# Fitting a small helical binder to a polar, arginine-bearing surface

The surface covered here is mostly polar: parts of two helices and the loops beside them, offering glutamines, a proline, tyrosines, a histidine, an aspartate and several arginines. It belongs to a bacterial transcriptional regulator of the XRE family, a group that typically binds DNA through a helix-turn-helix domain. The binder is a 79-residue helical miniprotein. Everything said here about binding, structures and outcomes alike, is computed, not measured.

Target sequence: MTKTSTTFGHYIATMRAQQGLTQRALAARIHHENGHPISPQYLHDIEYDRRMPSSDHLLRQFAKALKLDTDYLYYLVGRLPEDICRLSLTELEVSKGMKALRNAKKHGKRR

Starting binder: MSLEDLSPSERILAEFREKLKRFVLNAPEDKTLDEIYDEVLNNPEITEYFRIAKNSGDEELYDRLDELKEEVFEERRRR

Predicted complex (target, then binder):
């Protein structure tokens, strides 16, 4: 993963290319909720950050097709996974969770 | 029917169809559909139409452009 790959679209493009898939091949594996595959143009727009996947369904489809971590995809689009949103966490529990995430970059090796 | 009487969307679709004719239907016979598809997906003359439709929020135009492109690729495939 390069240091310049910070958007959902760029990450998808990178992972797709690493797996040797064309945009047409990946698009055929990703389906809208109505069952139709997305078009290669729709995928192209996503990869170039002109369109964001708007639904949990599409995020799960991308994760499945490219064998990616669903939680990381949610992070890249700036959303919390639905199961996390349903936990009824207290203010303190959320604060502890966020602190743990911030501390992941500091893993005992940093001052 | 005069071209001057076409709506803005109809004029855009007519122009787009002429570009698809050039880049898809009239593409060299030795190119595969996959090669043509990859070239079209990365061709600014084609992608600009989708960018404009998206930026204007005109999802109907976007869908009509996409549908027309797929129809032209199917036409090429059948010959």
């Amino acid at each position: 993963m390069t240091k310049t790959s910070t958007t959902f679209g760029h990450y998808i493009a990178t992972m797709r290319a690493q797996q040797g898939l064309t945009q047409r091949a990946l698009a055929a594996r990703i389906h809208h909720e109505n069952g139709h595959p997305i078009s290669p143009q729709y995928l192209h727009d996503i990869e170039y950050d002109r369109r964001m996947p708007s639904s949990d369904h599409l995020l799960r489809q991308f994760a499945k097709a490219l064998k990616l971590d669903t939680d990381y995809l949610y992070y890249l689009v700036g959303r919390l996974p639905e199961d996390i949103c349903r936990l009824s966490l207290t203010e303190l529990e959320v604060s502890k969770g966020m602190k743990a995430l911030r501390n992941a970059k500091k893993h005992g090796k940093r001052r | 029917m005069s071209l001057e009487d076409l709506s803005p969307s109809e004029r855009i679709l007519a122009e787009f169809r002429e570009k698809l004719k050039r880049f898809v239907l009239n593409a060299p016979e030795d190119k595969t559909l996959d090669e043509i598809y990859d070239e079209v997906l990365n061709n600014p003359e084609i992608t600009e139409y989708f960018r404009i439709a998206k930026n204007s929020g005109d999802e109907e135009l976007y869908d009509r452009l996409d549908e027309l492109k797929e129809e032209v690729f199917e036409e090429r495939r059948r010959r």

On the target, the helical part of the site comprises Gln23, Arg24, Pro40, Gln41, Tyr42, His44, Asp45 and Tyr48; Thr22, Ser39, Arg50 and Arg51 lie in loops. The starting binder has no reliable predicted placement on this surface, so its contacts cannot be read. It is the first reference, and each round is compared with the best design so far.

## Round 1: arginine for Tyr37, tyrosine for Phe50, isoleucine for Lys69

It is the joint replacement of binder residues Tyr37 (helix 2), Phe50 (helix 3) and Lys69 (helix 4) by arginine, tyrosine and isoleucine whose consequences are reported here: predicted binding worsens. The reference stays as it was. Neither the old side chains nor the new ones have a dependable modelled position against the target, so the contacts offer no explanation.

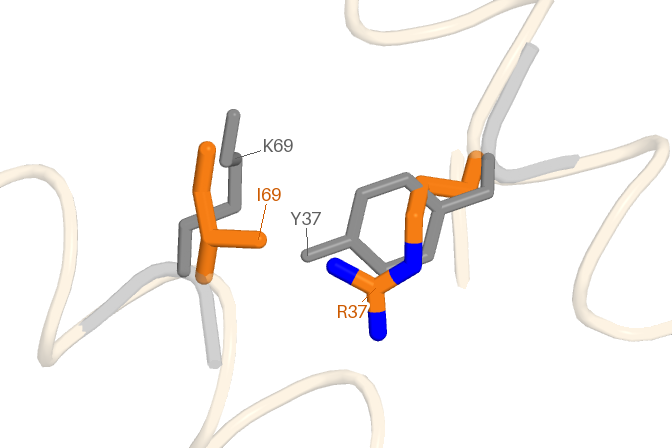
Arginine in place of Tyr37 and isoleucine in place of Lys69, old side chains gray and new ones orange, with the old binder laid onto the new pose; target residues are blue in these close-ups, but none is near enough to be drawn here. In every panel, a dashed line is a polar contact in that particular model; a bond that most other predictions lack is treated as absent in the text.

## Round 2: serine for Leu41, arginine for Lys54, tyrosine for Asp66

With serine in place of Leu41 (helix 2), arginine in place of Lys54 (helix 3) and tyrosine in place of Asp66 (helix 4), the binder is predicted to underperform the reference, which is kept. Again no trustworthy interface exists before or after, and the three effects cannot be separated.

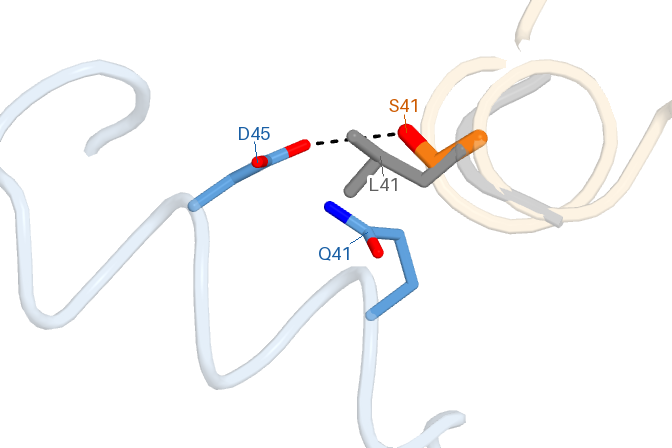
Serine in place of Leu41, with the old binder laid onto the new pose, near target residues Gln41 and Asp45.

## Round 3: tryptophan for Tyr37, serine for Leu41, aspartate for Arg51

The sequence containing tryptophan at 37, serine at 41 and aspartate at 51 (helix 3) is predicted to bind the target more tightly, and becomes the new reference. A confident interface now appears. Trp37 hydrogen-bonds to the target's Gln23 and lies against Arg24, Pro40 and Gln41. Ser41 touches His44 and hydrogen-bonds to it through its own backbone. Asp51 forms a salt bridge with Arg50, a pairing of opposite charges that the former arginine could not make. The replacements arrived together, so none can claim the gain.

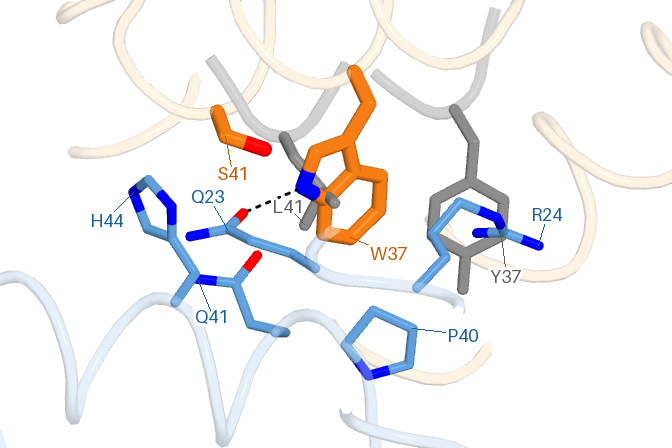
Tryptophan in place of Tyr37 and serine in place of Leu41, with target residues Gln23, Arg24, Pro40, Gln41 and His44.

## Round 4: isoleucine for Phe50

In silico, the affinity of the variant with isoleucine in place of Phe50 declines sharply relative to the reference, which is retained. Phe50 rests on the target's Gln41; with isoleucine, the confident interface is gone. The likely loss is the broad face of an aromatic ring, which isoleucine lacks.

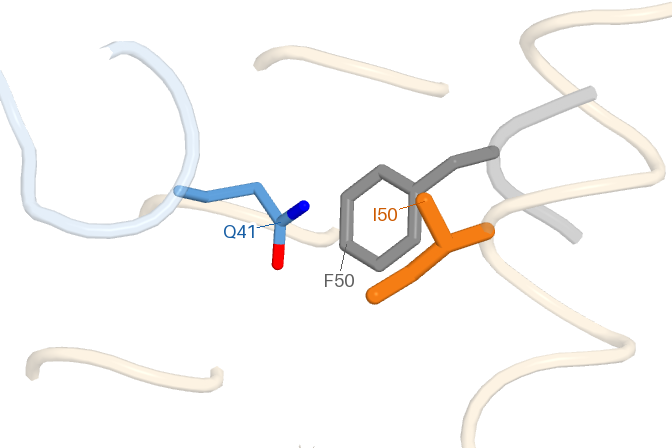
Isoleucine in place of Phe50, beside target residue Gln41.

## Round 5: leucine for Phe50

It is leucine in place of Phe50 whose consequences are reported here: predicted binding worsens greatly, and the reference stands. The contact with Gln41 can no longer be assigned with confidence. Leucine is hydrophobic too, so greasiness alone is probably not enough at this position.

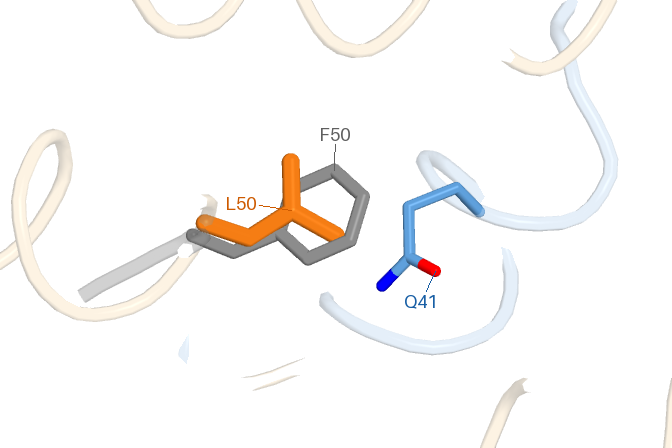
Leucine in place of Phe50, beside target residue Gln41.

## Round 6: glycine for Phe50

With glycine in place of Phe50, the binder is predicted to fall far short of the reference, which remains in use. Glycine has no side chain to set against Gln41, and no reliable interface survives. Its added backbone flexibility within a helix may also contribute.

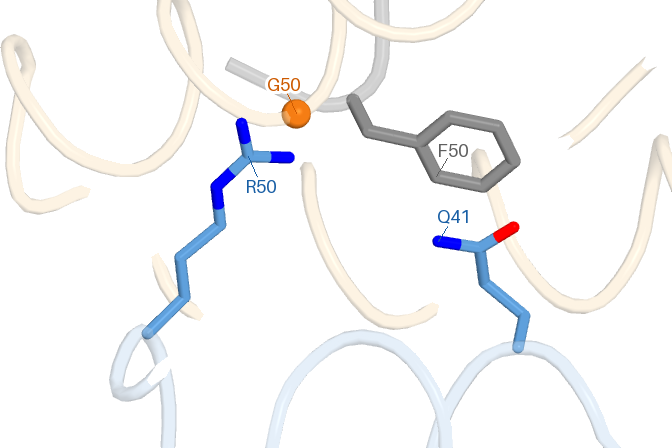
Glycine in place of Phe50, near target residues Gln41 and Arg50.

## Round 7: histidine for Asp34, threonine for Ser41, phenylalanine for Tyr62

The sequence containing histidine at 34 (helix 2), threonine at 41 and phenylalanine at 62 (helix 4) is predicted to bind much more loosely, and is set aside. In the reference, Asp34 sits against Thr22, Ser41 engages His44, and Tyr62 hydrogen-bonds to Asp45 while also touching Arg51. None of these contacts is confidently retained. Phenylalanine lacks the hydroxyl needed for Tyr62's hydrogen bond, a plausible part of the loss, but the three effects remain entangled.

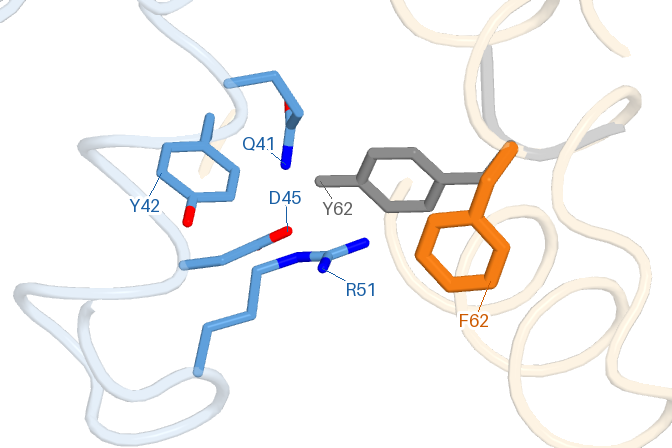
Phenylalanine in place of Tyr62, with the variant laid onto the earlier design's pose, near target residues Gln41, Tyr42, Asp45 and Arg51.

## Round 8: asparagine for Asp66, tyrosine for Lys69, tryptophan for Glu70

In silico, the affinity of the variant with asparagine at 66, tyrosine at 69 and tryptophan at 70, all in helix 4, drops heavily relative to the reference, which is unchanged. Before, Asp66 hydrogen-bonds to Ser39 and touches Gln41, Lys69 hydrogen-bonds to Gln41, and Glu70 forms a salt bridge with Arg24. Afterwards, none has a confident place. Tryptophan cannot replace the negative charge facing Arg24, which may matter, though no single replacement can be blamed.

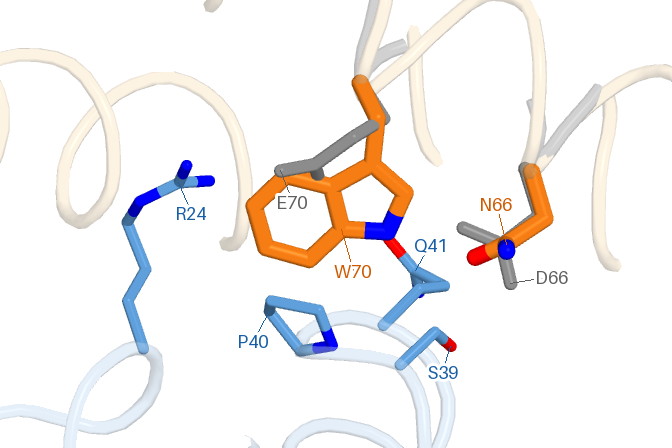
Tryptophan in place of Glu70 and asparagine in place of Asp66, with the variant laid onto the earlier design's pose, near target residues Arg24, Ser39, Pro40 and Gln41.

## Round 9: leucine for Lys54

It is leucine in place of Lys54 whose consequences are reported here: binding is predicted to improve, and this design becomes the reference. Lys54 had placed its positive charge close to the target's Arg50. Leucine probably helps by removing that repulsion, and it now lies against Arg50 and Arg51. Elsewhere, Tyr62 gains a hydrogen bond to the backbone of Gln41.

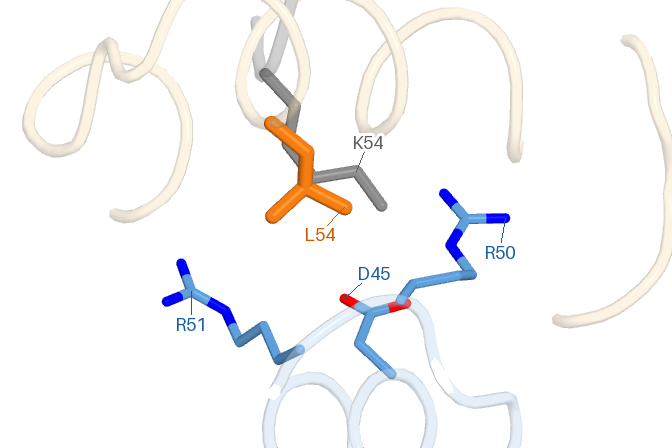
Leucine in place of Lys54, with target residues Asp45, Arg50 and Arg51.

## Round 10: aspartate for Asn42

With aspartate in place of Asn42 (helix 2), the binder is predicted to perform about as well as the reference, which is not replaced. Asn42 has only slight contact with His44 and Tyr48, whereas aspartate hydrogen-bonds to Tyr48. Why this extra bond brings no clear gain is not evident from the contacts.

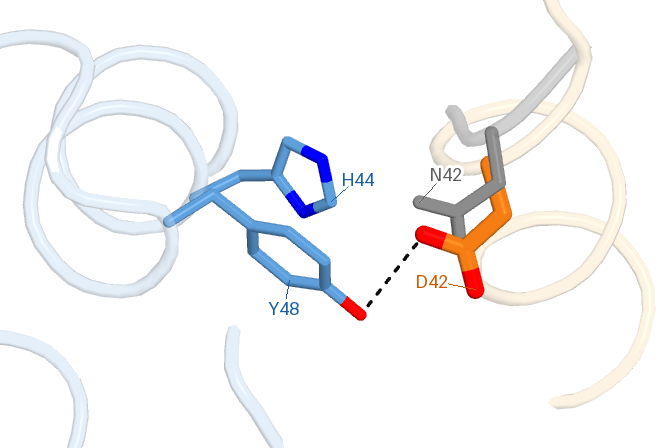
Aspartate in place of Asn42, with target residues His44 and Tyr48.

## Round 11: valine for Asn42, tyrosine for Phe50, tyrosine for Leu54

The sequence containing valine at 42 and tyrosine at both 50 and 54 is predicted to bind far more loosely, so the reference holds. Phe50's contact with Gln41 and Leu54's with the two arginines both lose their confident placement. Tyrosine is larger than leucine and carries a polar hydroxyl, which may suit position 54 poorly, but this combination cannot show which change does the harm.

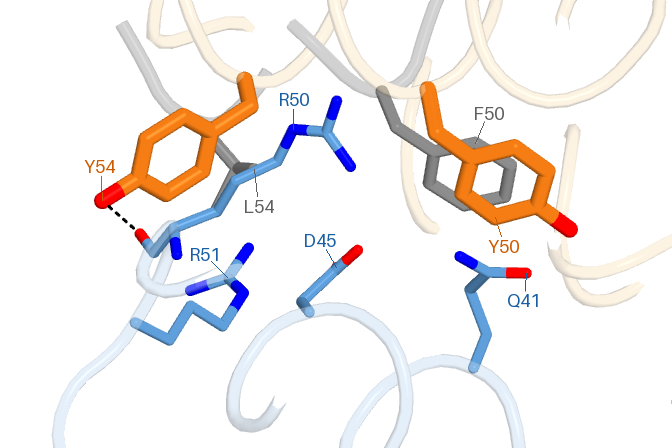
Tyrosine in place of Leu54 and of Phe50, near target residues Gln41, Asp45, Arg50 and Arg51.

## Round 12: tyrosine for Leu54

In silico, the affinity of the variant with tyrosine in place of Leu54 alone falls far below that of the reference, which is kept. The contacts with Arg50 and Arg51 are no longer reliably modelled. This single replacement is therefore enough to produce a large predicted loss, most simply explained by tyrosine's extra bulk.

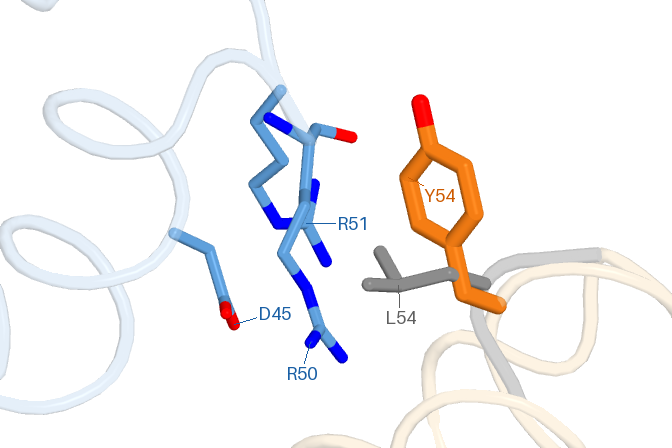
Tyrosine in place of Leu54, with the variant laid onto the earlier design's pose, near target residues Asp45, Arg50 and Arg51.

## Round 13: valine for Leu54

It is valine in place of Leu54 whose consequences are reported here: predicted binding worsens greatly, and the reference is unchanged. Valine makes only glancing contact with Asp45, Arg50 and Arg51. It is hydrophobic like leucine but smaller, so it probably reaches too little of this surface.

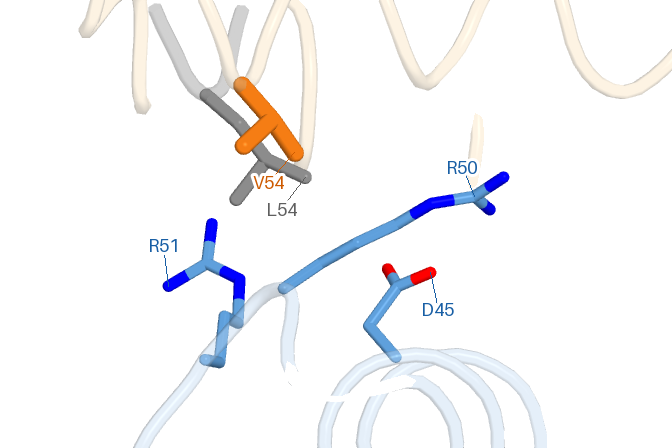
Valine in place of Leu54, with target residues Asp45, Arg50 and Arg51.

## Round 14: phenylalanine for Trp37

With phenylalanine in place of Trp37, the binder is predicted to outperform the reference, and takes its place. Trp37's hydrogen bond to Gln23 disappears, but Phe37 lies against Gln23, Arg24 and Pro40. Leu33 now touches Arg24 and Asp34 hydrogen-bonds to Thr22, while Tyr62 loses its bond to the backbone of Gln41. The smaller ring may let neighboring residues settle closer.

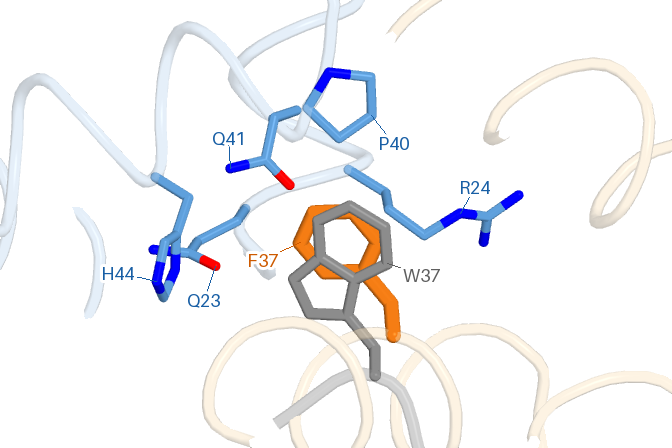
Phenylalanine in place of Trp37, with target residues Gln23, Arg24, Pro40, Gln41 and His44.

## Round 15: tryptophan for Phe37, leucine for Lys69, glutamine for Glu70

The sequence containing tryptophan at 37, leucine at 69 and glutamine at 70 is predicted to bind with essentially unchanged tightness, and the reference stays. Trp37 regains its hydrogen bond to Gln23. Leu69 only grazes Gln41, where Lys69 had hydrogen-bonded, and Gln70 rests on Ser39, which Glu70 had scarcely met. Gains and losses may offset one another, but the bundle hides their individual sizes.

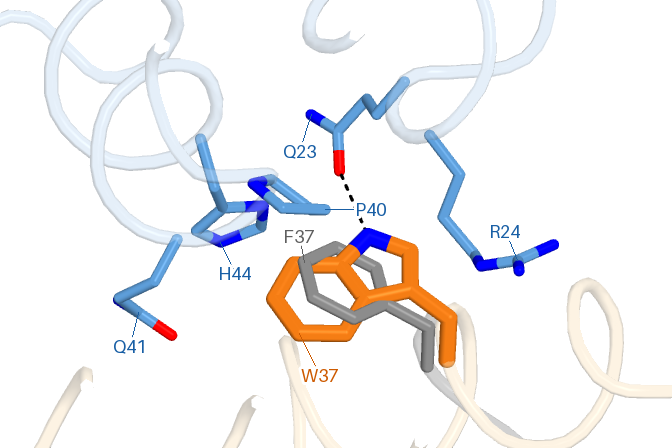
Tryptophan in place of Phe37, with target residues Gln23, Arg24, Pro40, Gln41 and His44.

## Round 16: leucine for Lys69

In silico, the affinity of the variant with leucine in place of Lys69 is on par with that of the reference, which is not displaced. Leucine gives up the hydrogen bond to Gln41 but lies against the same residue, and Phe37 also comes to touch it. Hydrophobic contact appears to substitute for the polar one.

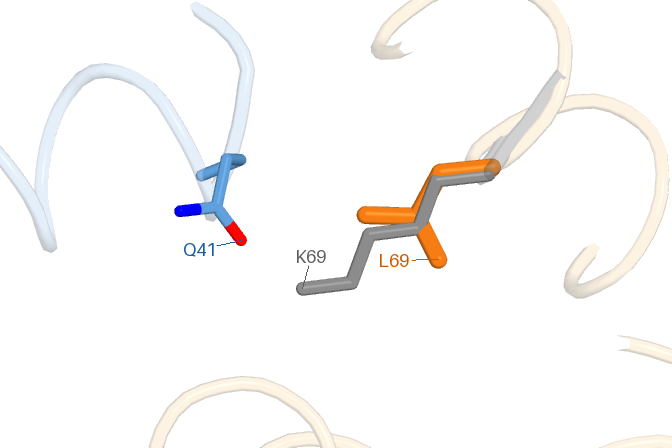
Leucine in place of Lys69, beside target residue Gln41.

## The best design

The best design overall is the one from round 14. It differs from the start by phenylalanine at 37, serine at 41, aspartate at 51 and leucine at 54, and is predicted to bind far better, through a confidently modelled interface.

Final binder: MSLEDLSPSERILAEFREKLKRFVLNAPEDKTLDEIFDEVSNNPEITEYFDIALNSGDEELYDRLDELKEEVFEERRRR

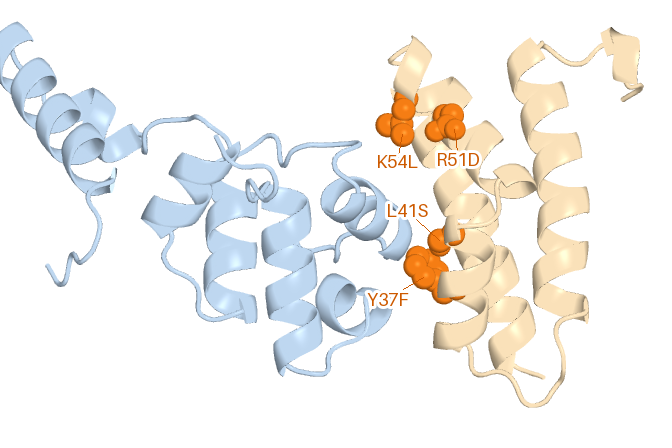
The whole final complex, target in pale blue and binder in pale orange, with the side chains that differ from the start shown as orange spheres.

## What this target wants from a binder

The predictions favor aromatic and hydrophobic contacts set among well-placed charges. Phe50 is the clearest requirement: isoleucine, leucine and glycine each cost a great deal there. Tyrosine was tried only in combinations, so its own effect is unknown. Position 37 also favors an aromatic residue against Gln23, Arg24 and Pro40. Phenylalanine beats tryptophan in the direct comparison, though tryptophan holds level when positions 69 and 70 change too.

Position 54, facing Arg50 and Arg51, favors leucine. Lysine brings like charge, valine is probably too small, and tyrosine is strongly disfavored.

Acidic residues suit the target's arginines: in the final model, Asp34 pairs with Arg24, Asp51 with Arg50, and Glu59 with Arg51. These are sensible charges to keep, although no replacement tests any of them alone. The same caution applies to Ser41 at His44, Tyr62 at Asp45 and Asp66 at Ser39.

Other positions are more forgiving. Asparagine and aspartate perform alike at 42, and in the final model Asn42 itself hydrogen-bonds to Tyr48. Lysine and leucine are equivalent at 69. What the predictions advise against is trimming the aromatic residue at 50, changing the size of the side chain at 54, or placing positive charge beside the target's arginines.